The target is the type II secretion system protein G from Methylophaga, possibly one domain of it.

Target sequence: MLSIIFIAFINNYDTTDTKLTAQENVLRHELIVMRSAITQYHSVMNTYPHSLEQLVDTGYLRHIPVDPITNSHETWELIRHAETDEVISDVRSGSRLMSSKGTPYSDW

Starting antibody Fv, each chain numbered sequentially from its first residue: VH: QVQLVQSGAEVAKPGTSVKLSCKASGYTSNYIIIQWVKQRPGQGLEWIGTIDLQSGYTGYAQKFQGKATLTADKSSKTVYMHLSSLASEDSAVYYCARHGSYTPKLKNYWGQGTSVTVSS VL: DIVMTQSHLSMSTSLGDPVSITCKASQDVGGFVAWYQQKPGQSPRRLIYSASSRDIGVPDRFTGSGAGTDFTFTISSVQAEDLAVYYCQQYFSRPLTFGGGTKLEIK

In silico complex, binder last:
């Protein structure tokens, strides 16, 4: 009886962890892809892109991915360097939610 | 109509220079990357360099360092290529092209090309 | 500099037949490859970018594939208007080198 209850409890935990882990892994991968595109653009052009759309237009990014936490491709937070250049150097999730690791998704 | 319009044909003597232009006609934004490409008669495409119209930042092929200089005028949405110390091997058609996708209404972001003939 | 090698200077094919043009990079360029068509007397036109993405308005018969160092451009059923020179270009690093071109001729 206790062994069966304990096994069922562990299986529920594992299933929930697996779904959230998959979403968080997708987010990590998407951030790497967009950041790699920004870096590659910069190494070729000697300047940062002005938008994620420019990365797609120039072929350094295939599409603007959907954030799995917000379920939208329009919620990415763009990190800009200098006011005069209006360029982006980094991207983050626009989610205000806390991750399974206890850090906000917007800090990743 | 959105297009790249290049300046007219040039005939020049060896040792002189020419300045070619490429106007981004019909564009409303300066967020445009322009690349320049050389094509000698009967030969392939050769990349010269790029310029960001907004910032004026440039990148060149090493072969064209000192030969080609790219500049931009944001107010007129025009980029320029200065070719110095002209020699017979500089005789070619020079294209400007937008580096990137086209808008849904436009299928080609290449200028018409400018012929440069260097003759003694 | 990254050398882009198109092994065939020219290829002949019949109308309606498939044709494949190859391009080999001297080092890994990821998926940062574009394909251009240049018809006689005209400016080049980009058909494919990011190795496999068609530009808007490019017919479905034009496809691109590959990653890393080996890239292929395919016309599934050649039409008369496909008579052109085809170039690959890498845009992974400066200089953004072109292949030498492959002239497609219709028998």
């Amino acid at each position: 009886m206790l062994s069966i209850i304990f096994i069922a409890f562990i299986n529920n935990y594992d299933t929930t962890d697996t779904k959230l882990t998959a979403q968080e892994n997708v987010l990590r991968h998407e951030l790497i892809v967009m950041r790699s595109a920004i870096t590659q653009y910069h190494s070729v052009m000697n300047t940062y892109p002005h938008s994620l759309e420019q990365l797609v237009d120039t072929g350094y990014l295939r599409h603007i991915p959907v954030d799995p936490i917000t379920n939208s491709h329009e919620t990415w937070e763009l990190i800009r360097h200098a006011e005069t250049d209006e360029v982006i150097s980094d991207v983050r999730s626009g989610s205000r939610l806390m991750s399974s690791k206890g850090t906000p998704y917007s800090d990743w | 109509q959105v297009q790249l319009v290049q300046s007219g044909a040039e005939v020049a003597k060896p040792g002189t220079s020419v300045k070619l232009s490429c106007k981004a006609s019909g564009y409303t934004s300066n967020y445009i990357i322009i690349q320049w490409v050389k094509q000698r008669p009967g030969q392939g495409l050769e990349w010269i360099g790029t310029i960001d119209l907004q910032s004026g930042y440039t990148g060149y092929a090493q072969k064209f360092q000192g030969k080609a200089t790219l500049t931009a005028d944001k107010s007129s949405k025009t980029v320029y290529m200065h070719l110095s110390s002209l020699a017979s091997e500089d005789s070619a058609v020079y294209y400007c092209a937008r580096h990137g996708s086209y808008t849904p209404k436009l299928k080609n972001y290449w200028g018409q090309g400018t012929s440069v003939t260097v003759s003694s | 500099d990254i050398v882009m090698t198109q092994s065939h200077l020219s290829m002949s094919t019949s109308l309606g037949d498939p044709v494949s043009i190859t391009c080999k990079a001297s080092q890994d360029v990821g998926g940062f490859v574009a394909w251009y068509q240049q018809k006689p007397g005209q400016s080049p036109r980009r058909l494919i970018y990011s190795a496999s993405s068609r530009d808007i308005g490019v017919p479905d018969r034009f496809t691109g594939s590959g990653a890393g160092t080996d890239f292929t451009f395919t016309i599934s059923s050649v039409q008369a208007e496909d008579l052109a020179v085809y170039y690959c270009q890498q845009y992974f690093s400066r200089p953004l080198t072109f292949g030498g071109g492959t002239k497609l001729e219709i028998k």

No laboratory binding data support anything below: the structures and the rankings alike are computed.

Mutant 1: heavy position 99, light position 92

The first mutant combines two replacements, heavy H to Q at position 99 in CDR-H3 and light F to N at position 92 in CDR-L3. It ranks worse than the starting design, which remains the reference. Heavy H99 packs against M45 and T58 of the target; Q99 gives up both and hydrogen-bonds to target Y60 instead. Light F92 lies against target Q40 and holds it with a backbone hydrogen bond, while N92 keeps only a hydrogen bond to Q40. The likely cost is packing surface, since both new side chains are polar and neither has a ring. The pair cannot say which loss matters more.

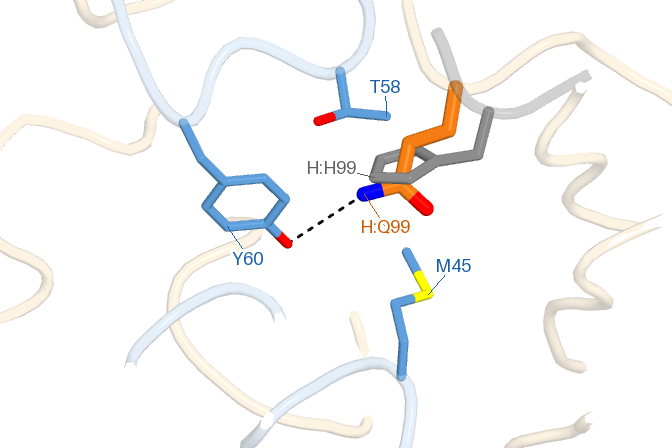
Close-up of heavy H99Q with target residues M45, T58 and Y60; the old side chain is gray, the new one orange and the target blue. Throughout, dashed lines are the polar contacts of just the one model drawn; the description keeps to bonds found in a majority of the models.

Mutant 2: heavy positions 33 and 52

Here heavy I to Y at position 33 in CDR-H1 joins heavy D to N at position 52 in CDR-H2. The mutant is far inferior by the score, and the reference stands. In the reference, I33 packs on target M45, and D52 packs on T47 and hydrogen-bonds to H50. The model cannot place the mutant reliably on the target, so its new contacts cannot be read. One plausible factor is charge: asparagine lacks the negative charge that aspartate brings to the histidine.

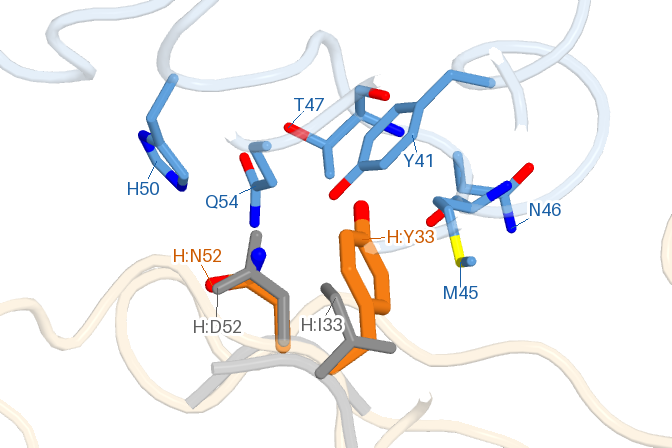
Close-up of heavy I33Y and D52N, with the variant laid onto the earlier design's pose and target residues Y41, M45, N46, T47, H50 and Q54 drawn.

Mutant 3: heavy position 33, light position 92

This mutant carries heavy I to L at position 33 and light F to L at position 92. It underperforms the reference in silico by a wide margin and is set aside. The reference has I33 on target M45 and F92 on target Q40, the latter also through a backbone hydrogen bond. No trustworthy placement emerges for the mutant. Losing the aromatic ring at light 92 may contribute, but the heavy-chain change is made at the same time and the two effects cannot be separated.

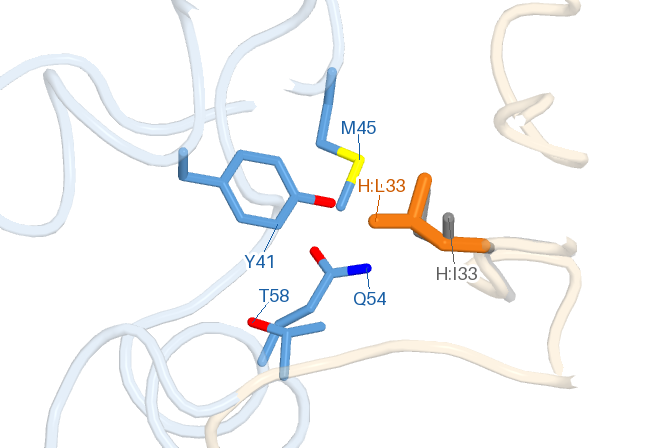
Close-up of heavy I33L, with the variant laid onto the earlier design's pose and target residues Y41, M45, Q54 and T58 drawn.

Mutant 4: heavy position 99, light position 94

Two CDR-H3 and CDR-L3 residues change together: heavy H to L at position 99 and light R to I at position 94. The mutant is expected to be a much weaker binder, so the reference is unchanged. Heavy H99 packs on target M45 and T58. Light R94 packs on target V44 and hydrogen-bonds to N46. Once again the predicted pose is too uncertain to interpret. Isoleucine has neither the charge nor the hydrogen-bonding groups of arginine, which probably hurts beside a polar asparagine.

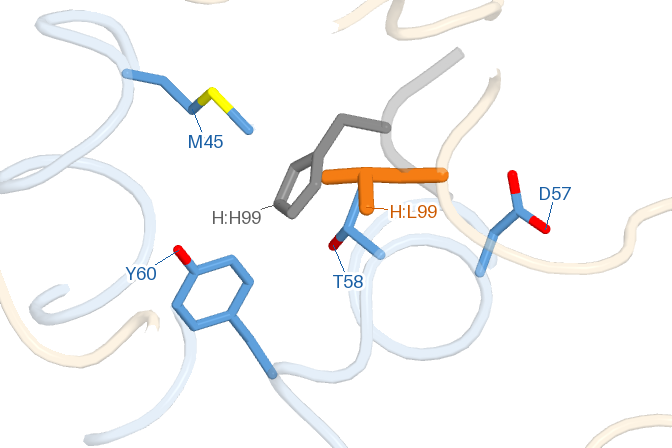
Close-up of heavy H99L with target residues M45, D57, T58 and Y60.

Mutant 5: heavy position 59, light position 50

The replacements are heavy G to A at position 59 in CDR-H2 and light S to I at position 50 in CDR-L2. This mutant outperforms the reference in silico and becomes the new reference. G59 makes no lasting contact, whereas A59 packs on target M45. S50 hydrogen-bonds to the backbone of target G59; I50 trades that for packing on R62 and a backbone hydrogen bond to the same residue. Nearby, heavy T50 now packs on M45, heavy Q54 on E86, and light Y49 on G59. Added nonpolar surface at both positions is a reasonable explanation, though the pair does not divide the credit.

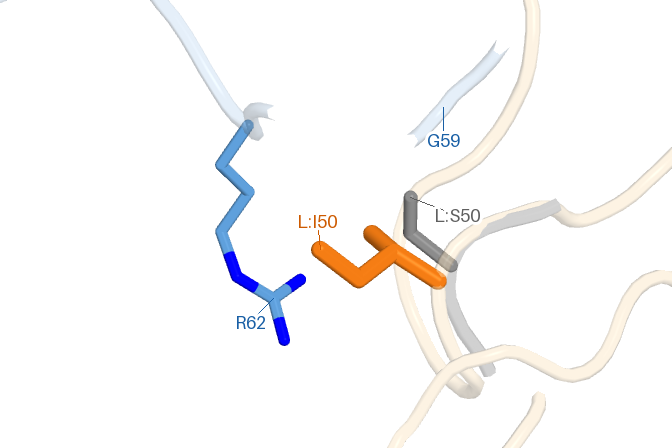
Close-up of light S50I with target residues G59 and R62.

Mutant 6: light positions 32 and 94

Both replacements are in the light chain, F to Y at position 32 in CDR-L1 and R to E at position 94 in CDR-L3. The mutant ranks far worse, leaving the reference in place. F32 packs on target Q40 and Y60; R94 packs on V44 and hydrogen-bonds to N46 and to the backbone of V44. None of this can be traced in the mutant, whose pose is poorly determined. Reversing the charge at position 94 is the more drastic change and a likely contributor, but this mutant does not test it alone.

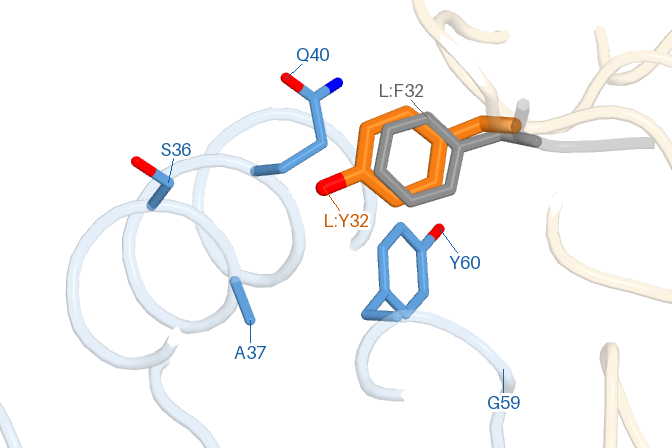
Close-up of light F32Y with target residues S36, A37, Q40, G59 and Y60.

Mutant 7: heavy position 101, light position 94

Heavy S to R at position 101 in CDR-H3 is paired with light R to Q at position 94. Binding is predicted to diminish sharply, and the reference is kept. S101 only grazes target D57, while R94 makes the packing and hydrogen bonds to V44 and N46 already described. The mutant's placement is again unreliable. A long arginine may simply be too large where a small serine sits, although the lost positive charge at light 94 could matter as well.

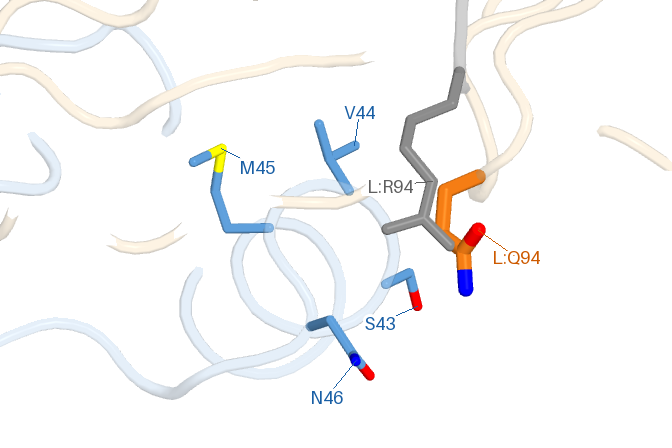
Close-up of light R94Q with target residues S43, V44, M45 and N46.

Mutant 8: heavy positions 33 and 54

Heavy I to Y at position 33 now comes with heavy Q to G at position 54 in CDR-H2. By the score the mutant is inferior, and the reference does not change. Y33 keeps its packing on target M45 and exchanges Y41 for T58. Q54 packs on target H50 and E86 and hydrogen-bonds to E86; G54, with no side chain to offer, makes no lasting contact. Heavy D52 also stops packing on H50, while light I50 gains packing on G59 and L61. The missing glutamine side chain is a likely part of the loss.

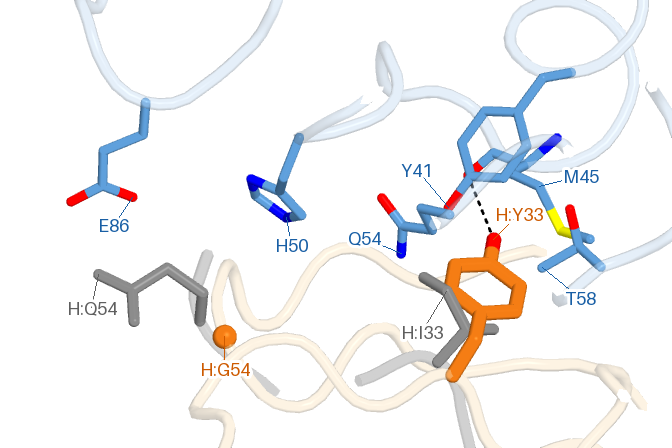
Close-up of heavy I33Y and Q54G with target residues Y41, M45, H50, Q54, T58 and E86.

Mutant 9: heavy positions 57 and 101

This mutant has heavy Y to M at position 57 in CDR-H2 and heavy S to R at position 101. It is expected to be a weaker binder than the reference, which stays. M57 still packs on target T47, as Y57 does. R101 reaches much further than S101, packing on target Q40 and Y60 and forming a backbone-to-backbone hydrogen bond with G59, and the whole binder shifts. Heavy Y31 moves from H50 to Q54 and D57, I33 gains T58, and D52 loses its contacts with H50. The bulk of arginine probably drives the shift, at the expense of established contacts.

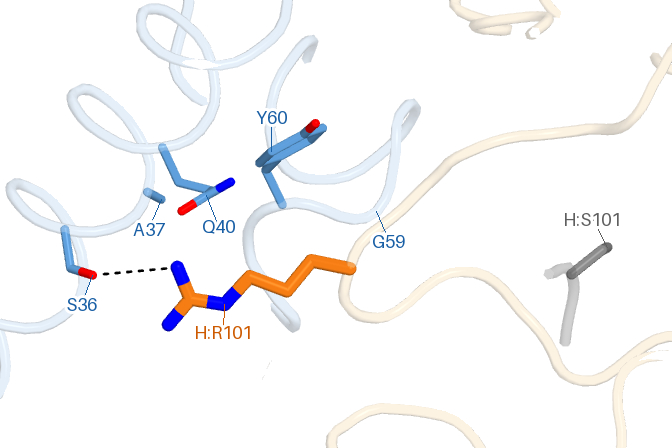
Close-up of heavy S101R, with the old binder laid onto the new pose and target residues S36, A37, Q40, G59 and Y60 drawn.

Mutant 10: heavy position 101, light position 93

Heavy S to Y at position 101 is combined with light S to E at position 93 in CDR-L3. The mutant underperforms badly in silico, so the reference holds. Y101 packs on target Q40 and Y60 and pairs backbone to backbone with G59, again with a shifted pose. D52 loses its hydrogen bond to H50, and Q54 its packing there. Light S93 has only a slight touch on V44, and E93 only slight touches on Q40 and S43. As with arginine, size at heavy 101 seems to displace the loop, whatever the glutamate adds.

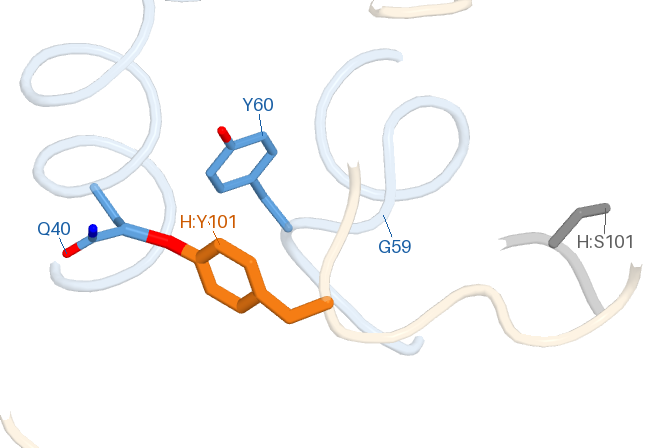
Close-up of heavy S101Y, with the old binder laid onto the new pose and target residues Q40, G59 and Y60 drawn.

Mutant 11: light positions 32 and 91

Light F to Y at position 32 returns, this time with light Y to K at position 91 in CDR-L3. The mutant is superior by the score and takes over as the reference. Y32 packs on target Q40 and Y60 just as F32 does. K91 keeps the backbone hydrogen bond to Y60 and the packing there, but its side chain hydrogen-bonds to the backbone of T58 rather than G59. Light Y49 gains a hydrogen bond to the backbone of R62, and I50 adds packing on G59 and Y60. Lysine's long, polar side chain plausibly suits this exposed backbone, though the two replacements are not tested apart.

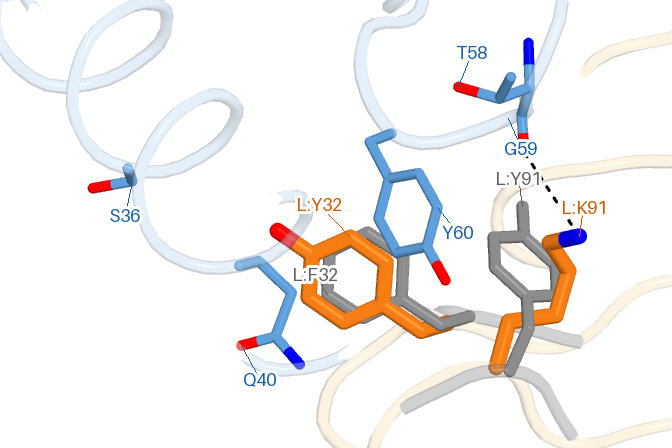
Close-up of light Y91K and F32Y with target residues S36, Q40, T58, G59 and Y60.

Mutant 12: light positions 49 and 94

Two light-chain residues change, Y to N at position 49 in the framework and R to Q at position 94. The result ranks far worse, and the reference is retained. Q94 preserves the packing on target V44 and the hydrogen bond to N46, and adds one to the backbone of V44. By contrast, Y49 packs on G59 and R62 and hydrogen-bonds to the backbone of R62, while N49 has only faint contact with V56, D57 and G59. Loss of the large aromatic side chain is the clearest structural change, but the missing charge at 94 may also count.

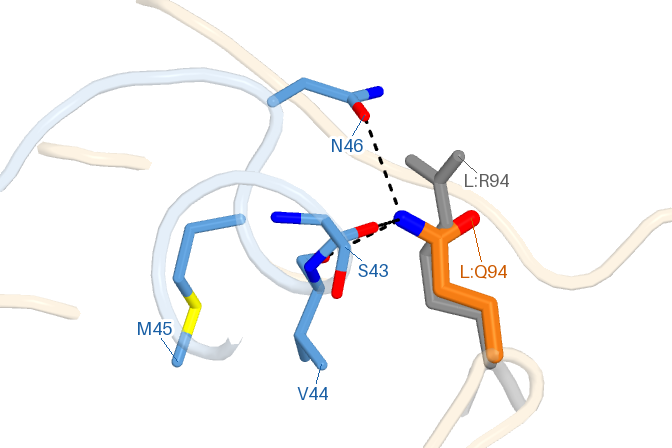
Close-up of light R94Q with target residues S43, V44, M45 and N46.

Mutant 13: light positions 91 and 93

Light K to L at position 91 accompanies light S to L at position 93. Predicted binding falls steeply, and the reference remains as it is. K91's hydrogen bonds to T58 and Y60 disappear, along with its packing on Y60; L91 merely brushes Q40 and V44. L93 packs on S43, and the binder shifts. Heavy S29 and Y31 pick up D57 and Q54 respectively, but Y31, D52 and Q54 lose contacts with H50. Leucine's side chain cannot form hydrogen bonds, which probably makes it a poor substitute for lysine here.

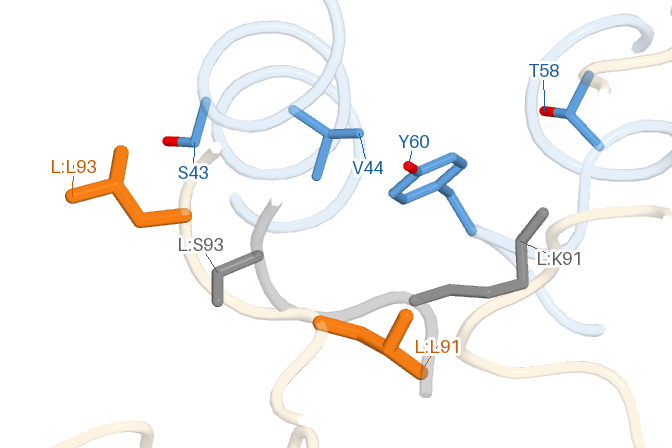
Close-up of light K91L and S93L with target residues S43, V44, T58 and Y60.

Mutant 14: heavy position 52, light position 96

The pair is heavy D to H at position 52 and light L to N at position 96 in CDR-L3. It is far inferior by the score, and the reference carries on. D52 packs on and hydrogen-bonds to target H50, and L96 packs on V44. The mutant yields no dependable pose. Both replacements look chemically unfavorable: histidine removes the acid facing H50, and asparagine puts a polar group against valine.

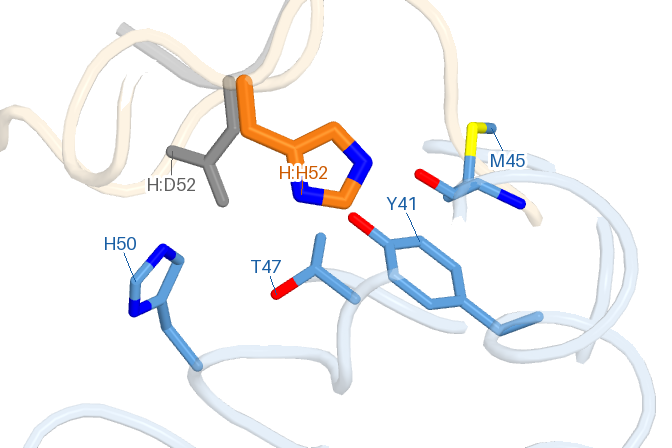
Close-up of heavy D52H, with the variant laid onto the earlier design's pose and target residues Y41, M45, T47 and H50 drawn.

Mutant 15: heavy position 32, light position 32

Heavy I to F at position 32 in CDR-H1 is made together with light Y to F at position 32, which restores the starting residue. The mutant is expected to be a stronger binder and becomes the reference. The direct contacts hardly differ: heavy F32 brushes target Q54 as I32 does, and light F32 packs on Q40 and Y60 as Y32 does. Elsewhere, heavy D52 gains packing on T47 and light R94 a hydrogen bond to the backbone of S43, while heavy I33 loses Y41. These small changes do not clearly explain the gain.

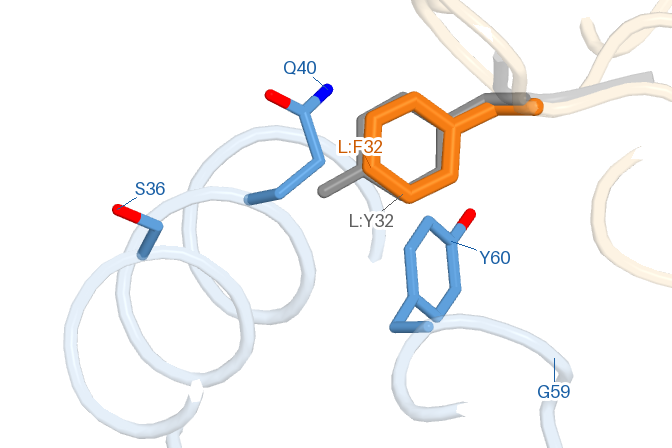
Close-up of light Y32F with target residues S36, Q40, G59 and Y60.

Mutant 16: heavy position 58, light position 50

Next come heavy T to V at position 58 in CDR-H2 and light I to L at position 50. The mutant ranks worse, so the reference is unaltered. Yet V58 keeps the backbone hydrogen bond to target N46, and L50 keeps its packing on G59, Y60, L61 and R62 and its backbone hydrogen bond to R62. The contacts give no reason for the drop.

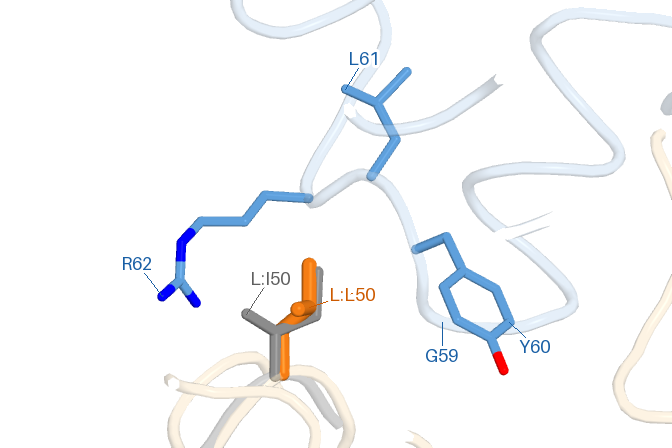
Close-up of light I50L with target residues G59, Y60, L61 and R62.

Mutant 17: heavy positions 33 and 50

Heavy I to L at position 33 is joined by heavy T to I at position 50 in CDR-H2. This mutant is predicted to bind far more weakly, and the reference stays put. L33 packs on target Y41 and M45, and I50 still packs on M45. Around them, however, D52 loses T47, A59 loses M45, and T58 loses its backbone hydrogen bond to N46. Y57 gains contacts with M45, and R98 with D57. The bulkier, nonpolar isoleucine may disturb CDR-H2, though leucine at 33 could share the blame.

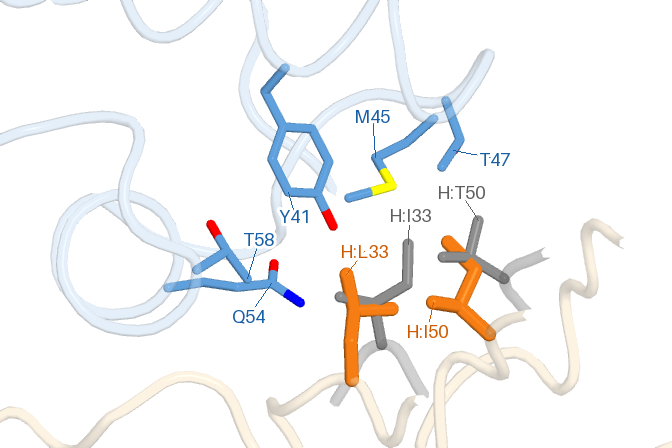
Close-up of heavy I33L and T50I with target residues Y41, M45, T47, Q54 and T58.

Mutant 18: heavy position 32, light position 50

The replacements are heavy F to T at position 32 and light I to V at position 50. In silico the mutant falls far short of the reference, which is kept. T32 loses even the slight touch on target Q54. V50 retains G59, R62 and the backbone hydrogen bond to R62, but no longer packs on Y60 or L61. Heavy D52 also loses T47, and light R94 its hydrogen bond to S43. Both new side chains are smaller, so reduced nonpolar surface is a plausible cause.

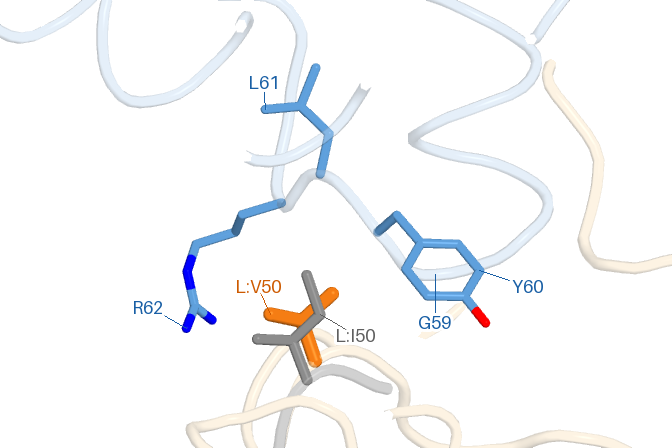
Close-up of light I50V with target residues G59, Y60, L61 and R62.

The best design overall

The mutant with heavy F32 and light F32 is the best of the series, and ranks far better than the starting design. It differs from the start by heavy I32F and G59A and light S50I and Y91K.

Final design: VH: QVQLVQSGAEVAKPGTSVKLSCKASGYTSNYFIIQWVKQRPGQGLEWIGTIDLQSGYTAYAQKFQGKATLTADKSSKTVYMHLSSLASEDSAVYYCARHGSYTPKLKNYWGQGTSVTVSS VL: DIVMTQSHLSMSTSLGDPVSITCKASQDVGGFVAWYQQKPGQSPRRLIYIASSRDIGVPDRFTGSGAGTDFTFTISSVQAEDLAVYYCQQKFSRPLTFGGGTKLEIK

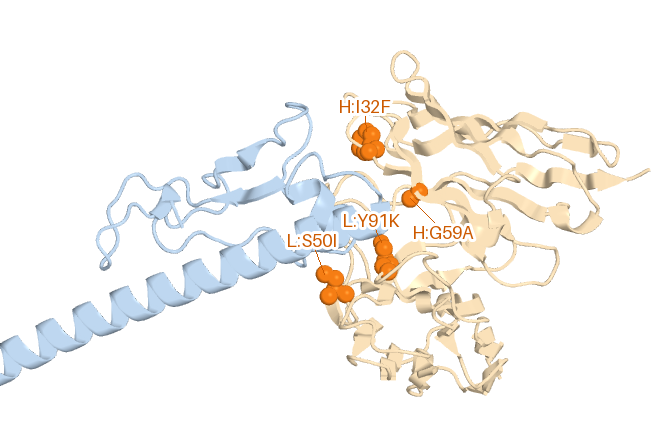
The whole final complex, with the target pale blue, the binder pale orange, and the side chains that differ from the start shown as orange spheres.

What this target wants from a binder

The predictions favor a heavy chain that sets modest nonpolar side chains around target M45: isoleucine at 33 and alanine at 59, with threonine at 50. Leucine and tyrosine at 33 rank lower in every pairing tried. Beside them, an acid at 52 suits H50, and glutamine at 54 reaches H50 and E86. Histidine at 99 is also preferred to glutamine or leucine. Position 101 is best left small, since arginine and tyrosine both score lower there and shift the pose wherever it can be read.

In the light chain, the predictions favor aromatic residues at 32, 49 and 92, where they cover Q40, Y60, G59 and R62. Phenylalanine and tyrosine both appear at 32 in improved designs, so the choice between them stays open. Isoleucine at 50 fits the G59 to R62 stretch better than the leucine or valine mutants suggest, and lysine at 91 adds hydrogen bonding to T58. Arginine at 94 deserves protection: isoleucine, glutamate and glutamine all accompany large predicted losses, even when glutamine keeps the contacts. Leucine at 96 matches V44.

The things to avoid are bulk at heavy 101, loss of the acid at heavy 52, and loss of the positive charge at light 94. Because every mutant carries two replacements, these are patterns across pairs, not isolated effects, and the support for any position tried only once is thinner still.